Reading a designed interface on an ArsR-type helix-turn-helix protein, one mutant at a time

The starting design is a 78-residue minibinder, and its target is a bacterial HTH arsR-type domain-containing protein. ArsR-family proteins are typically DNA-binding regulators of transcription. All structures and binding effects here are computed, not measured, and any of them may be wrong.

Target sequence: MDALAIFKALSNPTRLQIMEWLKYPSRFFDENSYTQQGLGFGVGICVGDIQRRSGLAQSVISAYLQAMKEAGLLESERIGKGTYYRRNEAVIDEFRKFISDDL

Starting design: SRAFYAAMSAREQRRFLIALGRILLQLLDALDENRERQRRRGSTAAARREARELQEEIAALVAKIQALVEVMEERMRQ

Folding the sequences together gives this model.
Amino acid sequence: MDALAIFKALSNPTRLQIMEWLKYPSRFFDENSYTQQGLGFGVGICVGDIQRRSGLAQSVISAYLQAMKEAGLLESERIGKGTYYRRNEAVIDEFRKFISDDL
Amino acid sequence: SRAFYAAMSAREQRRFLIALGRILLQLLDALDENRERQRRRGSTAAARREARELQEEIAALVAKIQALVEVMEERMRQ
Repeated sequence: MDALAIFKALSNPTRLQIMEWLKYPSRFFDENSYTQQGLGFGVGICVGDIQRRSGLAQSVISAYLQAMKEAGLLESERIGKGTYYRRNEAVIDEFRKFISDDL
Repeated sequence: SRAFYAAMSAREQRRFLIALGRILLQLLDALDENRERQRRRGSTAAARREARELQEEIAALVAKIQALVEVMEERMRQ
């Protein structure tokens, strides 16, 4: 776990929104389209759905997701032509413990 | 600002960054709780105002964390 990299990745309003969306995907995305493809939210949310919800350019969203993955906050999986992102809960839990422990 | 952060020692910068992180997690948790209450019991004007205030606090804190991280990264290159 690289704490400075995580702080850097989280110090952007849109990237924080992405973390929220991926924490509660049923609040923000339509699961029916995923189940019709034989998937669930467990694989993650595809880049296109994240981009559409953000309202930002695809290149911006792709760069944000890659930075968050490089920091260890997200994992990705390629299924067909789509890339799906999900939270890395083990890293997030480790980071929360790191911050919350007394120094 | 950046001058304030740059004047800190490396140890002080790390301690301050962790303190800001604690506040950020507390605010994010409070916003989660506010949104869950609105989902269960409906959205009131008071609940929406609280959410907006939390979002403003989070945005201000994110800007501070970003600035501090930038200063700490510059130090690491020197």

The modelled binder lies against the target with two of its helices, the second and the third. Helix 3 faces the target's first helix: the binder's Val69 covers target Leu4, Phe7 and Lys8, Ile65 covers Phe7 and Ser11, and Glu73 forms a salt bridge with Lys8. Helix 2 crosses to the target's C-terminal end, where Ile18 meets Phe98, Leu25 meets Arg96 and Ile99, and Arg22 reaches Ile99, Asp101 and Asp102. Farther along helix 2, charged binder residues answer charged target ones: Asp29 with Arg96, Asp32 with Lys23, Arg35 with Glu20, and Glu36 with Arg27. This design is the first baseline, and each mutant is compared with the baseline of its moment.

The first mutant carries I18D/L28F/D29S/I65L. Its predicted binding is far weaker, so the baseline stays. In the baseline, Ile18 rests on target Phe98, Ile65 on Phe7 and Ser11, and Asp29 pairs with Arg96, while Leu28 only grazes Leu16. The mutant has no reliable modelled pose, so its new contacts are unknown. A likely contributor is the charge that I18D puts beside greasy Phe98, but the four substitutions cannot be separated.

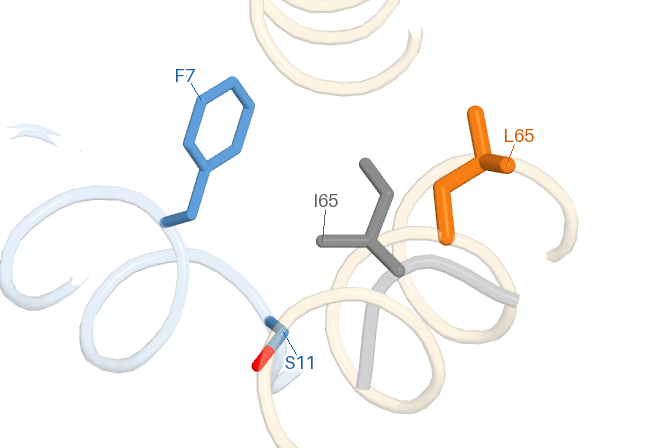
Close-up of I65L, with the mutant laid onto the earlier design's pose, near target Phe7 and Ser11; the old side chain is gray, the new one orange and the target's residues blue. The close-ups each come from a single predicted structure, whose polar contacts are dashed; the text counts only contacts that most of the models share.

The next mutant pairs I58F with E73D, and it ranks far lower than the baseline, which is kept. Ile58 sits on helix 3 at the edge of the interface, just within reach of target Leu16. Glu73, on the same helix, lies along Lys8 and forms a salt bridge with it. Asp73 keeps the negative charge on a shorter side chain, which may reach Lys8 less well. No trustworthy pose is available to test that, and I58F could equally be responsible.

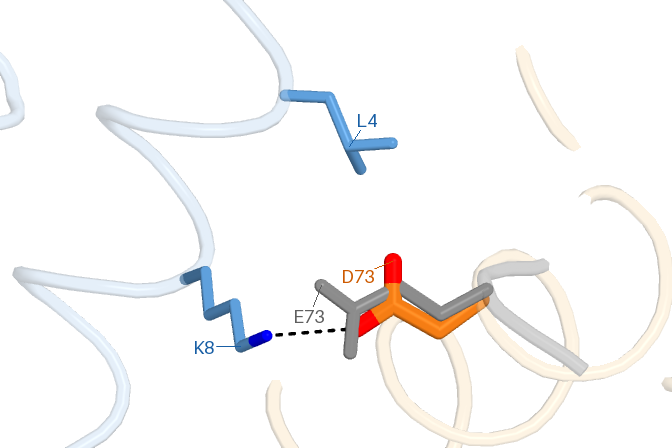
Close-up of E73D, with target Leu4 and Lys8 drawn.

G21M/R35K/Q66W/V69E comes next, and is predicted to be very harmful; none of it is carried forward. Val69 is central to helix 3, covering target Leu4, Phe7 and Lys8. Gly21 and Gln66 sit close to the target with little contact, and Arg35 pairs with Glu20. The model does not settle on a pose. V69E probably hurts by placing a charge against Leu4 and Phe7, though the bulkier Met21 and Trp66 remain possible culprits.

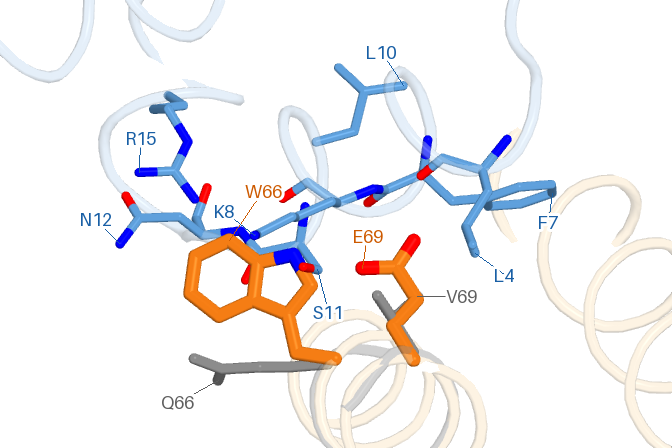
Close-up of V69E and Q66W, with the mutant laid onto the earlier design's pose, near target Leu4, Phe7, Lys8 and Ser11.

L25K is a single substitution in the middle of helix 2. Its predicted affinity is much lower, and the baseline is unchanged. Leu25 touches target Arg96 and Ile99, and Lys25 still touches both. What disappears is the neighbouring salt bridge between the binder's Asp29 and Arg96. A plausible reason is that a positive lysine is poorly placed beside a positive arginine. Because nothing else changed, the predicted loss belongs to this substitution.

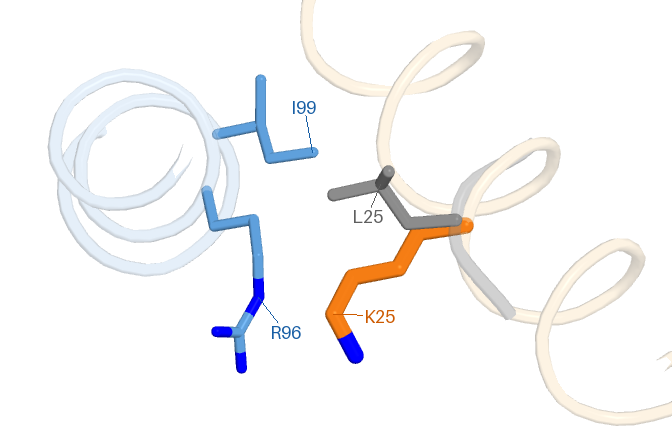
Close-up of L25K, with target Arg96 and Ile99 drawn.

I18L/R22E changes two helix 2 residues facing the target's C-terminal end. The mutant is predicted to be harmless, ranking about level with the baseline, and is not adopted. Leu18 stays on Phe98 and adds contact with Asp102 and Leu103. Arg22 had hydrogen bonds to the backbone of Ile99 and Asp101 and a salt bridge with Asp102; Glu22 keeps none of these and rests on Leu103 instead. The binder's Arg14 now pairs with Asp102, which may offset part of the loss.

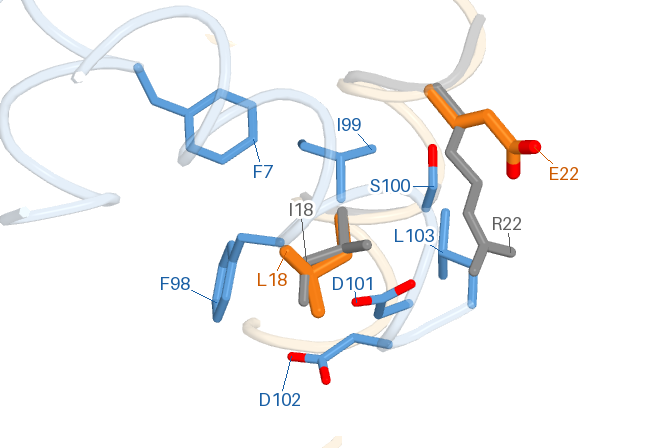
Close-up of I18L and R22E, with target Phe98, Ile99, Asp101, Asp102 and Leu103 among the residues drawn.

The following mutant combines L25Y, D32K, I65S and Q66Y. Predicted binding is far weaker, and the baseline holds. Asp32 makes a salt bridge with target Lys23 and a hydrogen bond to Tyr24; Leu25 and Ile65 supply greasy contact, and Gln66 lies near Ser11. There is again no dependable pose. D32K reverses a charge that faces a lysine, a likely source of repulsion, while I65S removes bulk near Phe7. The mutant cannot say which matters more.

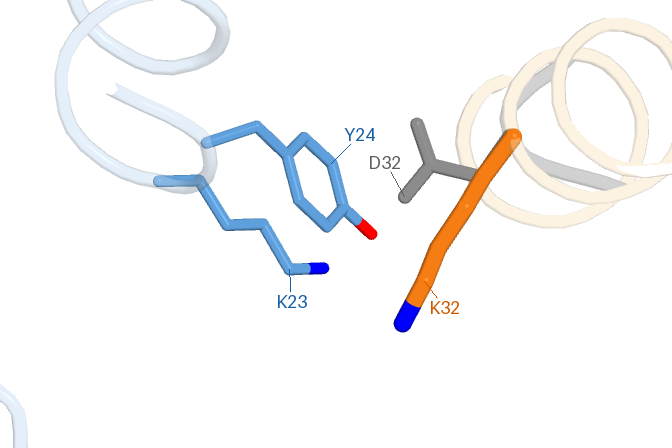
Close-up of D32K, with the mutant laid onto the earlier design's pose, near target Lys23 and Tyr24.

E36D shortens one acidic side chain on helix 2. It ranks about the same as the baseline, which is retained. Glu36 forms a salt bridge with target Arg27, whereas Asp36 only brushes against that arginine, perhaps because it is shorter. Losing this salt bridge has little predicted cost, which suggests that the contact contributes little here.

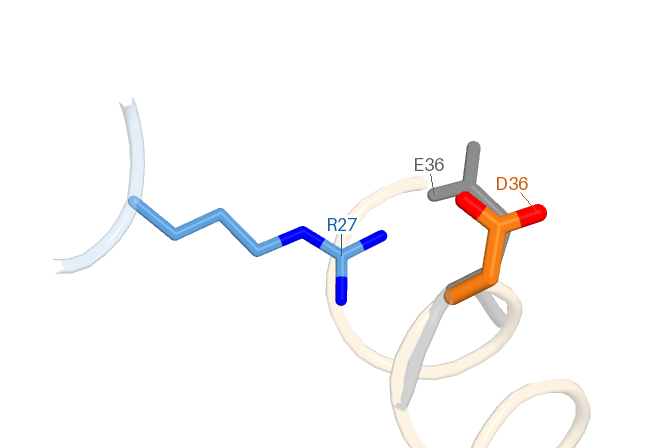
Close-up of E36D, with target Arg27 drawn.

R35K/M72I alters one residue on each of the two contacting helices. This mutant is predicted to be helpful, and both substitutions enter the new baseline. Lys35 keeps the salt bridge with target Glu20 that Arg35 had made, as expected from its matching charge. On helix 3, Met72 had little contact with Leu4, and Ile72 now sits firmly against it. Arg22 loses its hydrogen bond to the backbone of Asp101. The added greasy contact at Leu4 may explain the gain, but the pair was not split.

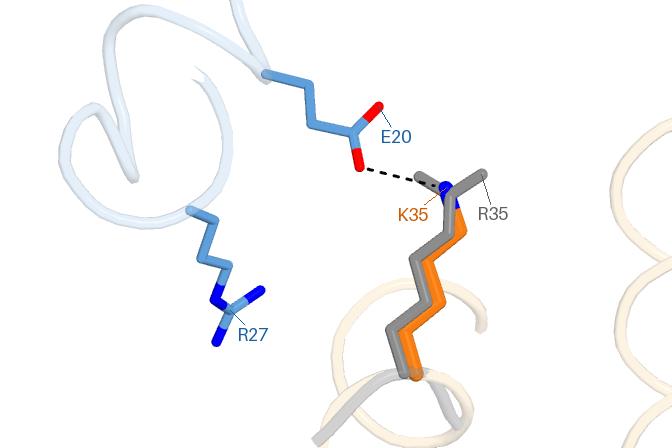
Close-up of R35K, with target Glu20 and Arg27 drawn.

D32L is tried alone on this new baseline. It is predicted to be strongly harmful, and Asp32 stays. Asp32 holds Lys23 through a salt bridge and Tyr24 through a hydrogen bond. Leu32 lies against Glu20 and Tyr24 but can make neither polar contact. The simplest inference is that greasy contact does not replace a negative charge opposite Lys23. This also agrees with the poor showing of the mutant containing D32K.

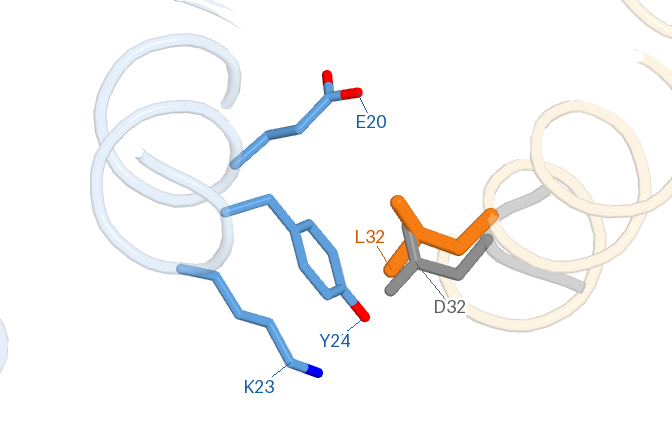
Close-up of D32L, with target Glu20, Lys23 and Tyr24 drawn.

L25F returns to the middle of helix 2. With this one substitution the mutant ranks higher, and Phe25 joins the baseline. Leu25 touched target Arg96 and Ile99; Phe25 keeps both and adds Leu10 and Phe95. The larger aromatic ring probably fills more of this greasy patch. As a lone change, it can be credited with the predicted gain, in contrast to L25K at the same position.

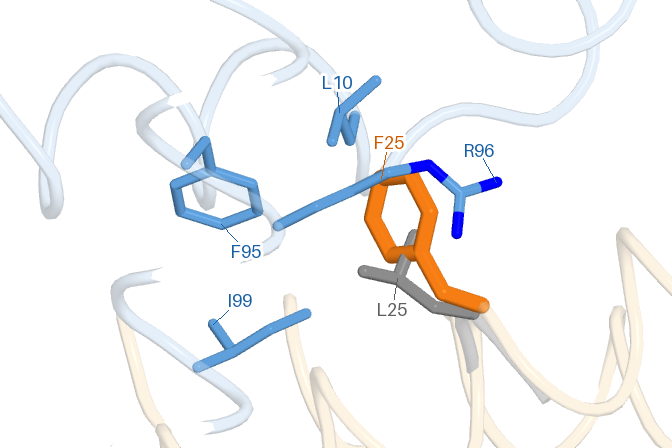
Close-up of L25F, with target Leu10, Phe95, Arg96 and Ile99 drawn.

R15K swaps one basic residue for another near the start of helix 2. The prediction is harmless: affinity is about the same, and Arg15 remains in the baseline. Arg15 comes only marginally close to target Asp102, and Lys15 makes no lasting contact at all. With so little contact to lose, a small effect is unsurprising.

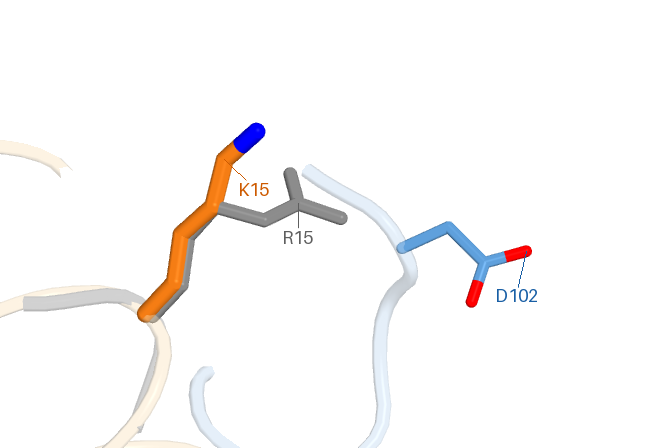
Close-up of R15K, with target Asp102 drawn.

L24F/F25W/D32H/V62A touches both helices. Its predicted affinity is much lower, and the baseline does not change. Phe25 covers Leu10, Phe95, Arg96 and Ile99; Asp32 holds Lys23 and Tyr24; Val62 on helix 3 rests on Ser11 and Asn12; and Leu24 has slight contact with Leu16. No pose can be relied on for the replacements. D32H gives up the acidic partner for Lys23, the same loss seen with D32L, so it is a reasonable suspect. F25W, L24F and V62A remain unresolved.

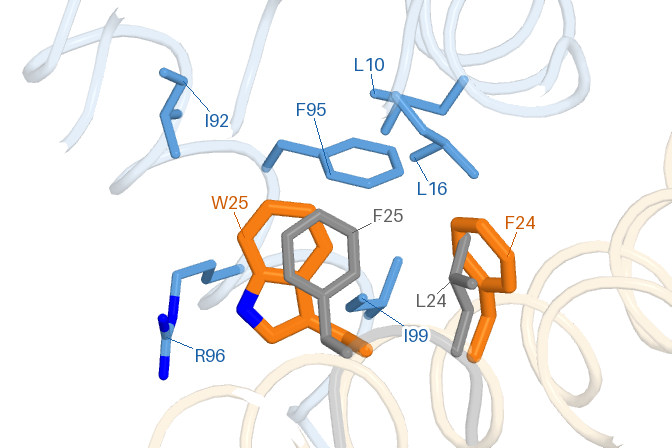
Close-up of F25W and L24F, with target Leu10, Leu16, Phe95, Arg96 and Ile99 among the residues drawn.

I18F/R22H/L24A/E73S follows, and predicted binding is again far weaker, leaving the baseline in place. Ile18 now touches both Phe98 and Ile99, Arg22 hydrogen-bonds to the backbone of Ile99, and Glu73 pairs with Lys8. Leu24 contributes little direct contact. The mutant has no confidently modelled pose. E73S removes the charge that answers Lys8, which may be part of the problem, but the other three substitutions could also contribute.

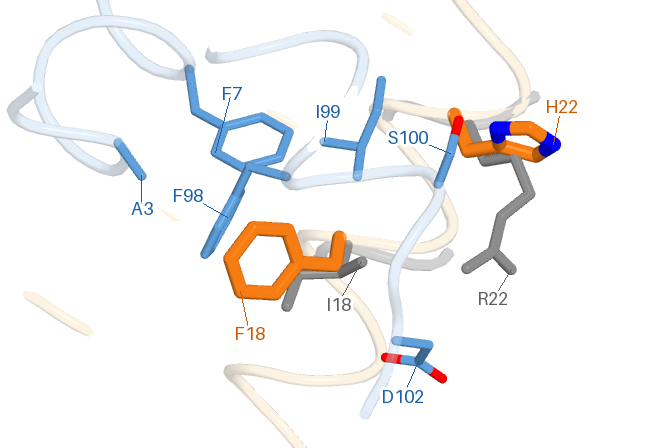
Close-up of I18F and R22H, with the mutant laid onto the earlier design's pose, near target Phe7, Phe98, Ile99 and Asp102.

I18K/Q26A/V62Q/M76Q brings polar side chains to three contacting positions. The mutant is predicted to bind more strongly, and all four substitutions are carried forward. Lys18 keeps its contact with Phe98 and Ile99 and adds hydrogen bonds to the backbone of Phe98, Asp101 and Leu103. Gln62 stays by Ser11, reaches Leu16, and gains hydrogen bonds to the backbone of Leu10 and Asn12. Residue 26 has no steady contact before or after, while Gln76 largely gives up Met76's hold on Leu4. Arg22 touches Ile99 and Leu28 touches Leu16. The new hydrogen bonds are a likely benefit, though no single substitution can claim it.

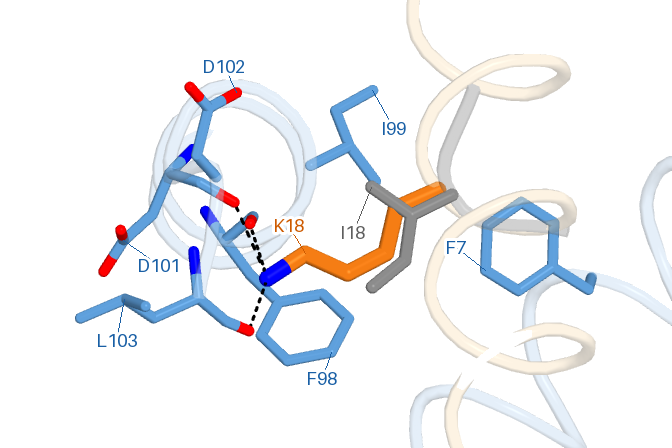
Close-up of I18K, with target Phe98, Ile99, Asp101 and Leu103 among the residues drawn.

R39Q/Q66H is tested on that baseline. The two are about equal in predicted affinity, and the baseline is kept. Arg39 lies on target Arg27 despite their like charges; Gln39 removes that clash of charge and hydrogen-bonds to Arg27. At the same time, Glu36 loses its salt bridge with Arg27. These changes may roughly cancel. His66, like Gln66, has only light contact with Ser11.

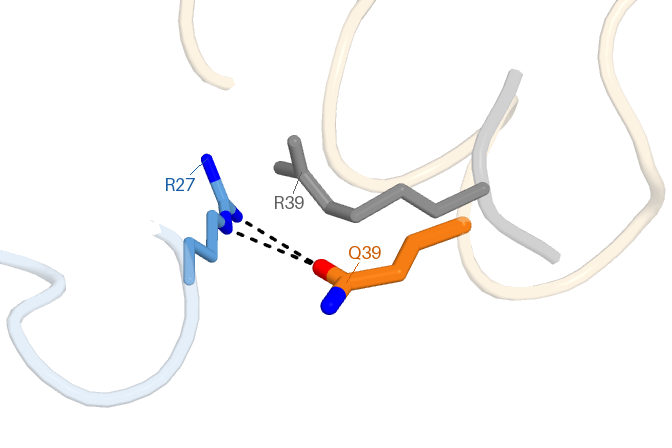
Close-up of R39Q, with target Arg27 drawn.

R40Q changes a helix 2 residue that faces away from any steady target contact. It is predicted to be harmless, with no clear change in rank, and Arg40 is retained. Neither Arg40 nor Gln40 meets the target in the model, which fits the flat result even though a positive charge is removed.

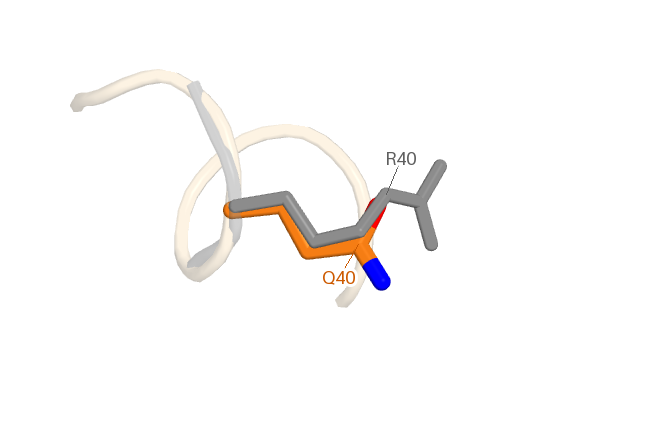
Close-up of R40Q, with no target residue close enough to be drawn.

G21A/E73Y joins a small change on helix 2 to a large one on helix 3. The mutant ranks far lower, and the baseline stands. Ala21 gains contact with Phe7 and Ile99, and Tyr73 reaches Leu4, but the salt bridge between Glu73 and Lys8 is gone. Lys18 also loses its hydrogen bond to the backbone of Phe98, Gln62 loses the one to Asn12, and Arg22 leaves Ser100. The lost charge opposite Lys8 is one plausible cause; G21A may be another.

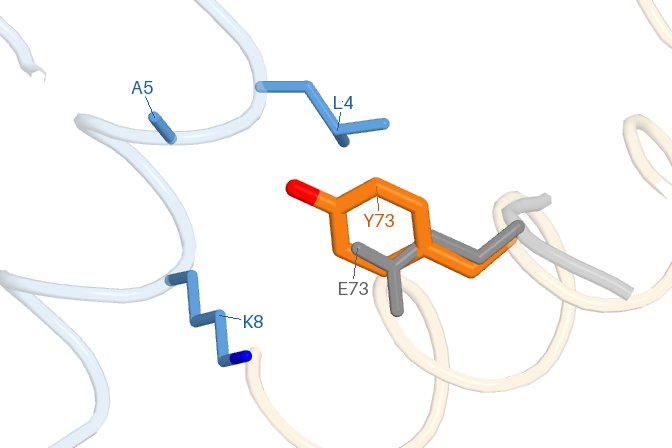
Close-up of E73Y, with target Leu4, Ala5 and Lys8 drawn.

The best design overall is therefore the baseline that carries I18K, L25F, Q26A, R35K, V62Q, M72I and M76Q. It ranks far higher than the starting design, and its modelled interface is confident, though whether it binds in reality is unknown.

Best design: SRAFYAAMSAREQRRFLKALGRILFALLDALDENKERQRRRGSTAAARREARELQEEIAALQAKIQALVEVIEERQRQ

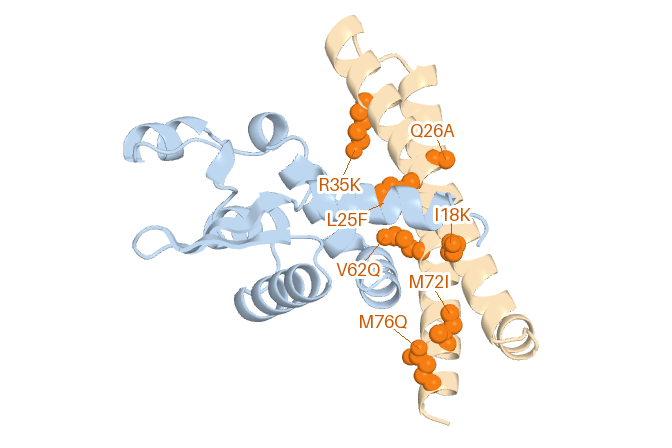
The whole final complex, with the target pale blue, the binder pale orange, and the side chains that differ from the start shown as orange spheres.

Taken together, the predictions favor a binder that matches each part of this target with a different chemistry. Around target Leu10, Phe95, Arg96 and Ile99, position 25 wants a large greasy side chain: phenylalanine improves on leucine, and lysine is costly. Tyrosine and tryptophan appeared only in poor combinations, so they are unproven there. Opposite Lys23 and Tyr24, position 32 should stay aspartate; leucine alone is predicted to do great harm, and lysine and histidine fared badly in company.

Along the target's first helix, the predictions favor keeping greasy residues at 65, 69 and 72, facing Leu4, Phe7 and Ser11, although none of these was tested alone. Glutamate at 73 suits Lys8, and every mutant that replaced it ranked far lower, always with other changes present. At the C-terminal end, position 18 seems to suit a long side chain that can lie on Phe98 and also hydrogen-bond to the backbone. Lysine does this in the best design, and leucine was tolerated beside R22E. Glutamine at 62 offers similar backbone hydrogen bonds near Leu10 and Asn12, again with its own share of the gain unknown.

A positive residue at 35 keeps Glu20 paired, and lysine serves. The contacts with Arg27 from positions 36 and 39 look more forgiving, as do positions 15 and 40, which have little or no target contact. What the predictions advise against is losing the negative charge opposite Lys23, putting a positive charge beside Arg96, and, with less certainty, placing acidic residues against Phe7 or Phe98.